# Fitting a minibinder to a mixed strand-and-lysine surface on a DUF4333 protein

The target is a DUF4333 domain-containing protein from Mycobacteriaceae, and its binding site poses a mixed chemical problem. Strands offer backbone groups that want hydrogen-bonding partners, nonpolar patches want to be covered, and lysines sit close by, looking for negative charge. A binder has to satisfy all three at once. The one studied here is a 67-residue minibinder. Its structures and outcomes alike are computed by a model, not measured in an assay, so whether any version really binds is unknown.

Target sequence: MTTTRKLGAAALIATGLLSFGMSGCSSKEDKKAADDKKSSTSSAPSMSAADLQKSLANRISTATPPQSITCPGDLIGEVGKTEACEVMVNDTTSVQANVTVTGVNGSNIQYDFTPSMTQAQLEKAFSANVSADVTCDAGLDGRVGSSTTCQVSKDGTTDSTTVSVSKVQGLYMSLSTSQS

Starting binder sequence: SFLDYYIEMFVGLEVAFVRDKNGKYYFSETGIVDLYAKEPKETMREVSEEEFEKLKKEYDEEFEKLQ

Folding the sequences together gives this model.
């Protein structure tokens, strides 16, 4: 896609460390809502799913923003806590952003993320790329050397191929095939 | 057939690099590689080995800048 050749030039800030404005949500004083939020007053800070989605969006390249980011839960501010968010790049391609808390400084939660593809995500994306039906034994972790075997079927012919992760950078992976 | 090709795809960047068993090289600017088409050129552009390596280097370098 020639129109996206400027991806590298828009390598914008994605450090996403929320050092300020601790979300600035001084919630209005609603008497009813106070009771429902007491469980969030534990000693560990947290980042709501909505705030995590915004934080991830700021860390991912802005040249071609994803269609959506969906985090199923809050990120609890304890080192090692995780959340897996779905990042939809386009109609056929989505990846998991696997978030892990790496540090907590006061109310600031520091995290890293790595990509992965579920089996369903890999099958859908690879099927679109090769214009054929694809079934795979598993998904792929965002680790160089992670691999799985897929069956590629079209017009009554089925071929087996091994799909491996060759490169990882942020949410992006390069996948390569080899004969099985 | 699919077994006759080596494919490298950049997930989310919509490009792909293909080599066939006969030593020919192809580049897909859309990421689509229909290897069941009558001719590989129907879905991707044939390129020289020199151009293939140049493009791959350029995309590898841009890839390293992503987050």
């Amino acid at each position: 896609m020639t129109t996206t050749r400027k991806l590298g030039a828009a390598a914008l800030i994605a450090t996403g460390l929320l050092s300020f404005g601790m979300s600035g949500c001084s919630s209005k004083e609603d008497k009813k809502a106070a009771d429902d939020k007491k469980s969030s007053t534990s000693s560990a800070p947290s980042m709501s799913a909505a705030d995590l989605q915004k934080s991830l969006a700021n860390r991912i390249s802005t040249a071609t923003p994803p269609q959506s980011i969906t985090c199923p839960g809050d990120l609890i501010g304890e080192v090692g806590k995780t959340e897996a968010c779905e990042v939809m790049v386009n109609d056929t391609t989505s990846v998991q952003a696997n978030v892990t808390v790496t540090g907590v400084n006061g109310s600031n939660i520091q995290y890293d993320f790595t990509p992965s593809m579920t089996q369903a995500q890999l099958e859908k994306a690879f099927s679109a790329n090769v214009s054929a039906d694809v079934t795979c034994d598993a998904g792929l972790d965002g680790r160089v050397g992670s691999s799985t075997t897929c069956q590629v079927s079209k017009d009554g012919t089925t071929d087996s191929t091994t799909v491996s992760v060759s490169k990882v950078q942020g949410l992006y992976m390069s996948l390569s095939t080899s004969q099985s | 057939s699919f077994l006759d090709y080596y494919i490298e795809m950049f997930v989310g960047l919509e490009v792909a690099f293909v080599r066939d068993k006969n030593g020919k090289y192809y580049f897909s600017e859309t990421g689509i590689v229909d290897l069941y088409a009558k001719e590989p050129k129907e879905t991707m552009r044939e390129v020289s080995e020199e151009e293939f390596e140049k493009l791959k280097k350029e995309y590898d370098e841009e890839f390293e800048k992503l987050q």

In the starting model, the binder's first strand, around residues 6 to 10, pairs with the target strand around Leu175 and Thr177. Binder Phe2 covers Phe126, Val130 and Val152. Binder Phe63, on the helix, lies over Val168, Tyr172 and Met173. Binder Glu8 and Asp60 form salt bridges with the target's Lys167, and binder Asp34 does the same with Lys154.

## The pairing strand and the helix face

In our computational screen, leucine in place of Ile7 together with glutamine in place of Phe63 was predicted to weaken binding, and by a large margin. In the parent, the backbone of Ile7 hydrogen bonds with target Thr177, while Phe63 covers a broad patch from Lys167 to Met173. In the mutant the pose shifts, the Thr177 hydrogen bonds disappear, and Gln63 keeps only Tyr172. A smaller, polar side chain probably covers this patch poorly, though the two mutations cannot be separated. The starting design remains the parent.

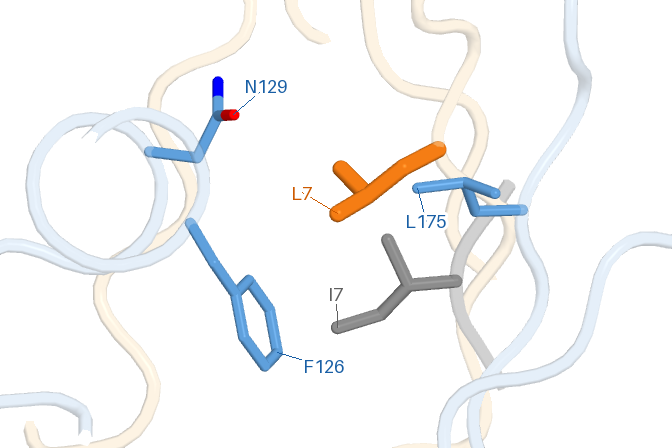
Leucine in place of Ile7 (orange, old side chain gray), with the target's Phe126, Asn129 and Leu175 in blue and the old binder laid onto the new pose. Dashes in these pictures mark polar contacts in a single prediction; some don't hold up in repeat predictions, and the text doesn't count them.

## The loop at position 12

Where tyrosine takes the place of Gly12, this binder's predicted affinity climbs. Glycine has no side chain to offer and only grazes target Val89 and Tyr172. Tyr12 packs against both, reaches Thr64 as well, and hydrogen bonds to that residue's backbone. The likely reason is that an aromatic ring with a hydroxyl supplies both contact area and a polar partner. Tyr12 is carried forward in the new parent.

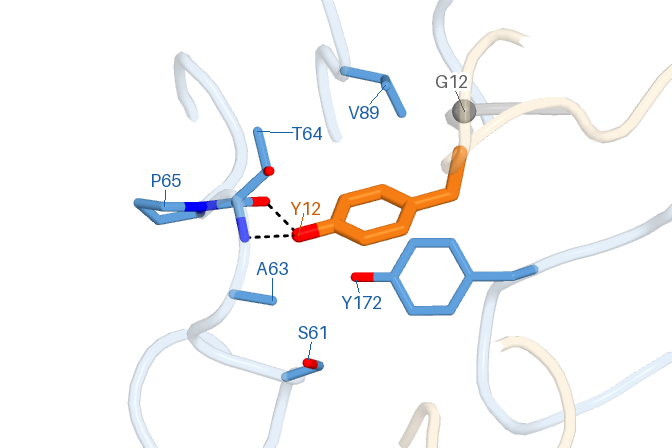
Tyrosine in place of Gly12, with the target's Thr64, Val89 and Tyr172 among the residues drawn.

Here's what arginine in place of Phe2 and methionine in place of Tyr12 do together to this binder: they lower its predicted affinity. Phe2 had packed on Phe126, Val130 and Val152, but Arg2 finds no steady contact. Met12 still packs on Val89 and Tyr172 and adds Leu171, yet it loses the hydrogen bond to Thr64. A charged side chain is probably a poor match for the nonpolar surface under position 2, although the pair does not show which mutation costs more. The parent keeps Phe2 and Tyr12.

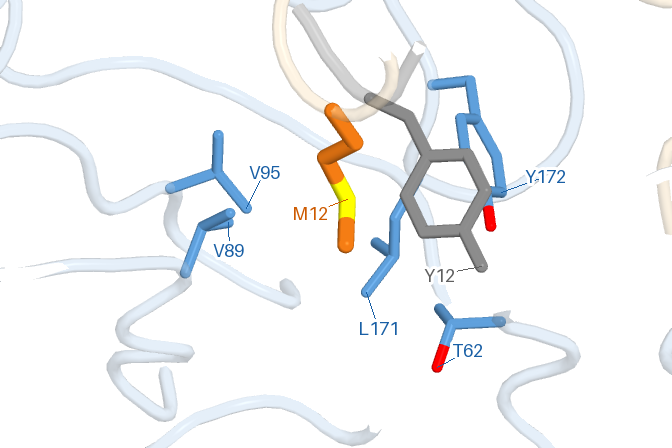
Methionine in place of Tyr12, with the target's Val89, Leu171 and Tyr172 among the residues drawn and the old binder laid onto the new pose.

## The N-terminal segment and the loops beside it

With proline in place of Leu3 and arginine in place of Glu64, the variant's engagement with the target likely fades. Leu3 packs on target Asp159 and Gln179, whereas Pro3 only skims them. Position 64 sits at the margin of the helix face, brushing Gln169 before and after. The smaller proline plausibly gives up useful contact, but the helix mutation may contribute too. The parent is unchanged.

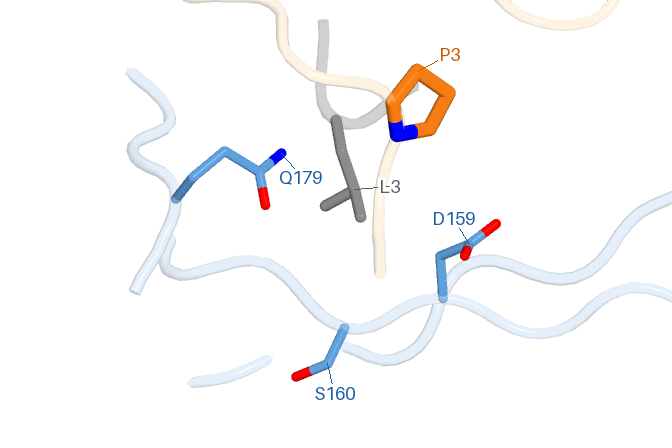
Proline in place of Leu3, with the target's Asp159, Ser160 and Gln179.

In our computational screen, phenylalanine in place of Tyr12 combined with leucine in place of Tyr36 was predicted to weaken binding. Phe12 packs on Val89, Val95, Leu171 and Tyr172 but no longer touches Thr64. Tyr36 had packed on Ala132, Val152 and Lys154 and hydrogen bonded to Asp159, while Leu36 keeps only Lys154. Both mutations remove a hydroxyl that had a partner on the target, which may explain the loss. Both tyrosines stay in the parent.

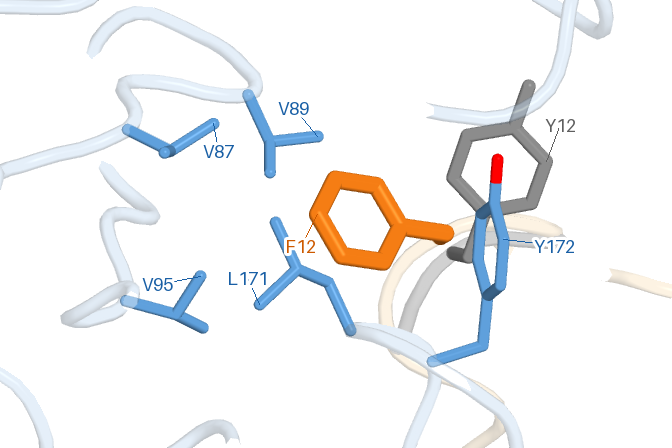
Phenylalanine in place of Tyr12, with the target's Val89, Val95, Leu171 and Tyr172 among the residues drawn and the old binder laid onto the new pose.

Where asparagine replaces Leu3 and tyrosine replaces Phe10, this binder's predicted affinity climbs. Asn3 still packs on Gln179, and its side chain now hydrogen bonds to the backbone of Ser160. Phe10 had packed on Lys167 and Ser174; Tyr10 keeps Ser174 and hydrogen bonds to Lys167. Polar side chains seem to suit these polar surroundings, though the gain cannot be assigned to either one. Asn3 and Tyr10 join Tyr12 in the new parent.

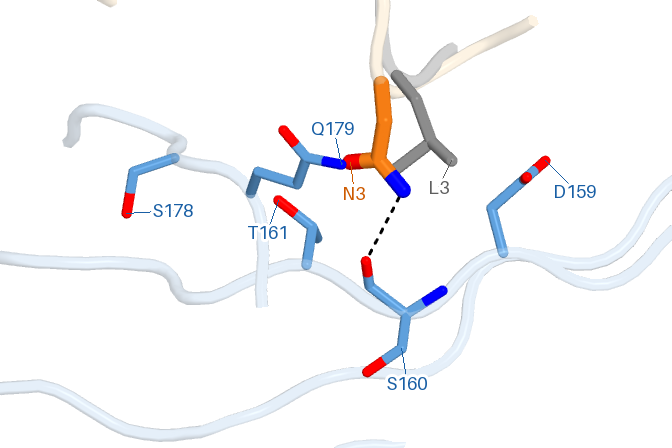
Asparagine in place of Leu3, with the target's Asp159, Ser160 and Gln179 among the residues drawn.

## Strand, terminus and helix together

Here's what serine in place of Ile7 and tyrosine in place of Lys56 do to this binder: they lower its predicted affinity sharply. Ser7 keeps the backbone pairing with Thr177 and adds a side-chain hydrogen bond to it. Tyr56 hydrogen bonds to Lys167, where Lys56 had placed one positive charge near another. Despite these apparent gains, the pose shifts, and packing by Phe2, Glu8 and Met9 is reduced. Serine's small, polar side chain may be a poor substitute for isoleucine, but the contacts do not settle it. The parent stands.

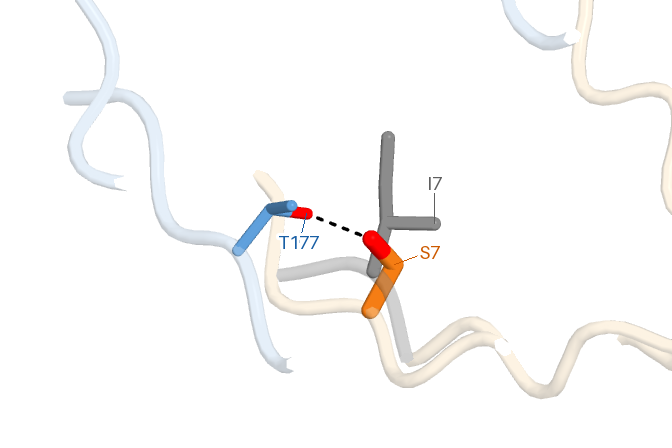
Serine in place of Ile7, with the target's Thr177.

With phenylalanine in place of Asn3 and valine in place of Ile7, the variant's engagement likely fades, and strongly. Phe3 packs on Asp159 and Gln179 but gives up the hydrogen bond to Ser160. Val7 retains the backbone pairing with Thr177 and loses the second hydrogen bond there. Tyr10 also lets go of Lys167. Swapping a polar side chain for a nonpolar one beside Asp159 and Ser160 is a plausible part of the cost. Asn3 and Ile7 remain in the parent.

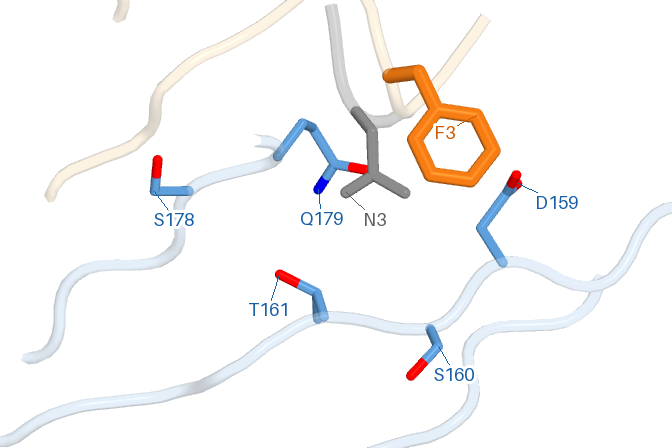
Phenylalanine in place of Asn3, with the target's Asp159, Ser160 and Gln179 among the residues drawn.

In our computational screen, tyrosine in place of Ser1 together with threonine in place of Phe63 was predicted to weaken binding. Position 1 makes no firm contact in either version. Phe63 spans Lys167, Val168, Gln169, Tyr172 and Met173, but Thr63 holds only Tyr172. Nearby, Glu8 loses its salt bridge with Lys167. The small threonine probably leaves much of the nonpolar patch uncovered. The parent is retained.

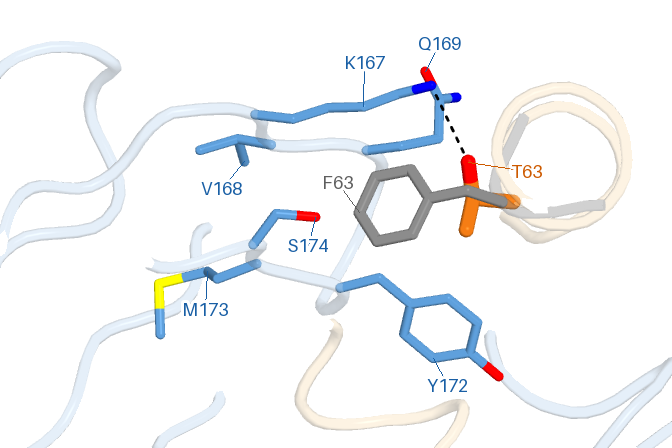
Threonine in place of Phe63, with the target's Lys167, Val168, Tyr172 and Met173 among the residues drawn.

## Second strand, N-terminus, outer helix and loop

Where arginine takes the place of Glu14, this binder's predicted affinity is preserved. Glu14 hydrogen bonds to target Asn90, and Arg14 packs on the same residue instead. Asparagine is uncharged, which may be why it accepts either sign of charge nearby. The parent keeps Glu14.

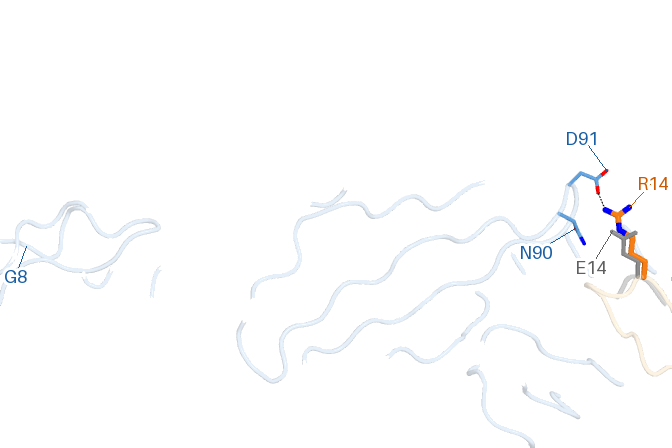
Arginine in place of Glu14, with the target's Gly8, Asn90 and Asp91.

Here's what aspartate in place of Phe2 and isoleucine in place of Glu64 do to this binder: they lower its predicted affinity by a wide margin. Phe2 packs on Val130, Val152, Asp159 and Thr161, and Asp2 touches nothing steadily. Ile64 grazes Gln169 just as Glu64 did. Hydrogen bonds from Asn3 and Tyr36 vanish as well. A negative charge probably suits neither the valines nor neighboring Asp159. Phe2 and Glu64 stay.

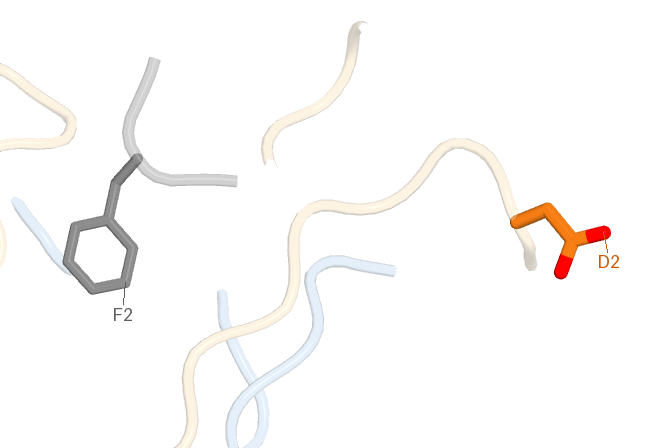
Aspartate in place of Phe2, with the old binder laid onto the new pose and no target residue close enough to be drawn.

With asparagine in place of Glu58, the variant's engagement with the target likely remains steady. Neither side chain makes a lasting contact, which fits the flat result. Tyr10 loses its hydrogen bond to Lys167 in this model, apparently at no real cost. The parent is unchanged.

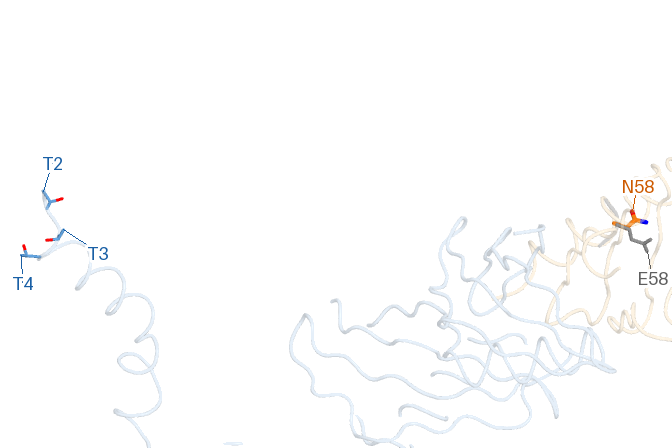
Asparagine in place of Glu58, with the target's Thr2, Thr3 and Thr4.

In our computational screen, valine in place of Ile32 was predicted to leave binding essentially unchanged. Both side chains lightly touch Ala128, Asn129 and Ser131. They are similar in size and equally nonpolar, so little is likely to change. The parent keeps Ile32.

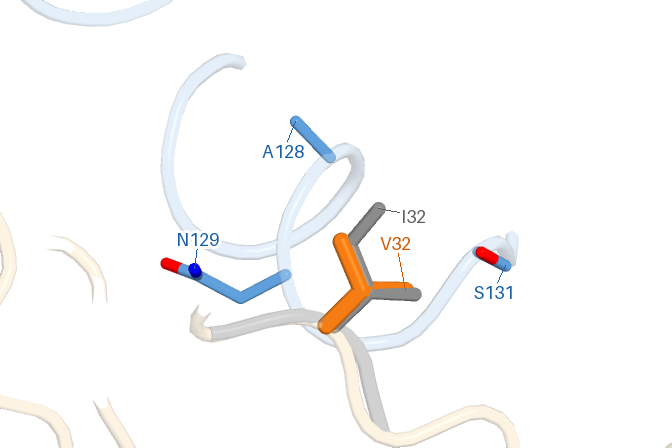
Valine in place of Ile32, with the target's Ala128, Asn129 and Ser131.

## The strand and the loop that follows it

Where phenylalanine replaces both Ile7 and Tyr12, this binder's predicted affinity slips. Phe7 keeps the hydrogen bonds with Thr177 and adds packing on Phe126 and Val130. Phe12 packs on Val89, Leu171 and Tyr172 but drops the hydrogen bonds that Tyr12 makes to Thr64. The missing hydroxyl may outweigh the extra packing, though the bulkier Phe7 could also be at fault. The parent stays as it was.

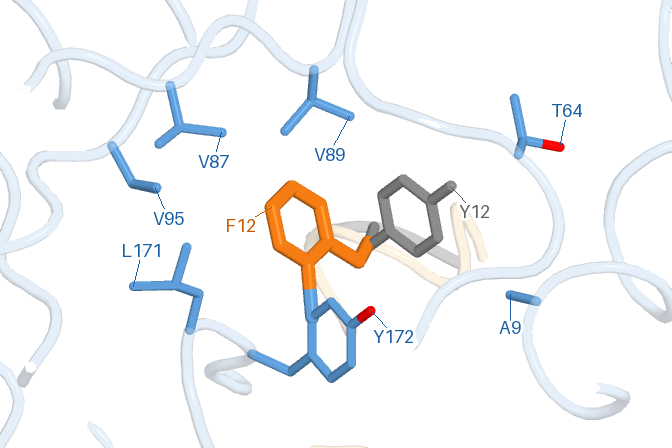
Phenylalanine in place of Tyr12, with the target's Thr64, Val89, Leu171 and Tyr172 among the residues drawn.

Here's what leucine in place of Met9 and glutamate in place of Tyr12 do to this binder: they raise its predicted affinity. Leu9 keeps the backbone pairing with Leu175 but packs only on Asn129, where Met9 also reached Phe126. Glu12 leaves Thr64, still packs on Val89 and Tyr172, and hydrogen bonds to the backbone of Met173. Nearby, Glu14 and Val15 gain contacts with Lys6. Glu12 plausibly helps by replacing one polar contact with another, but the share owed to Leu9 is unknown. Both mutations are carried forward.

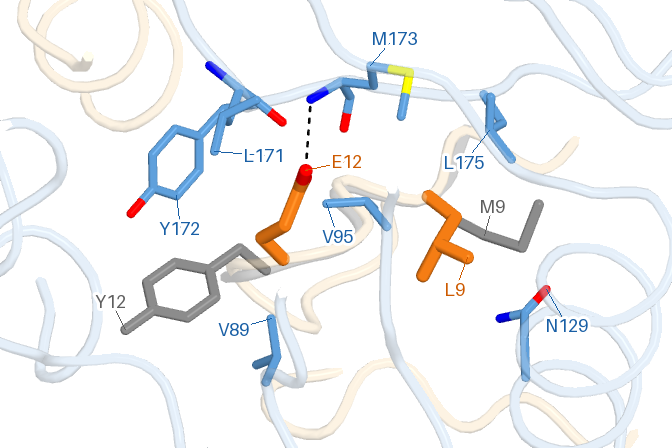
Glutamate in place of Tyr12 and leucine in place of Met9, with the target's Val89, Asn129, Tyr172, Met173 and Leu175 among the residues drawn.

## The assembled interface

This mutant is the overall best, predicted to be far better than the starting design, with a confidently modelled interface. It differs from the start by Asn3, Leu9, Tyr10 and Glu12.

Final binder sequence: SFNDYYIELYVELEVAFVRDKNGKYYFSETGIVDLYAKEPKETMREVSEEEFEKLKKEYDEEFEKLQ

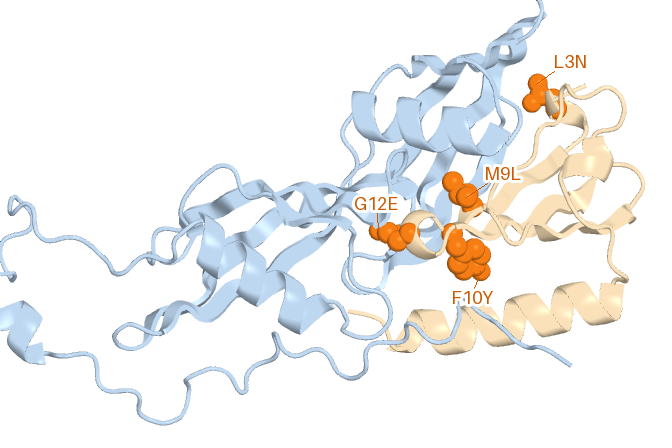
The whole final complex, with the target in pale blue, the binder in pale orange and the side chains that differ from the start as orange spheres.

## What this target wants from a binder

The predictions favor a strand that pairs with Leu175 and Thr177, with isoleucine at position 7. Leucine, serine, valine and phenylalanine all did worse there, though always alongside another mutation. They also favor large aromatic side chains at positions 2 and 63, over the nonpolar patches. Charge at position 2 and small or polar replacements at 63 are best avoided, with the same caveat about paired mutations.

Position 12 appears to want a side chain that packs on Val89 and Tyr172 while also making a hydrogen bond. Tyrosine improved on glycine by itself, and glutamate did well alongside Leu9, whereas methionine and phenylalanine, which only pack, accompanied losses. At position 3, asparagine looks better suited than leucine, proline or phenylalanine, although no mutant tests it alone. Tyr36 is worth keeping for its mix of packing and hydrogen bonding.

Acidic residues facing Lys167 and Lys154 make chemical sense, but Glu8, Asp60 and Asp34 were never varied. Tyrosine at position 10 is compatible with the best design, yet its hydrogen bond to Lys167 seems dispensable. Positions 14, 32 and 58 tolerated the single changes tried, so they offer room to adjust other properties.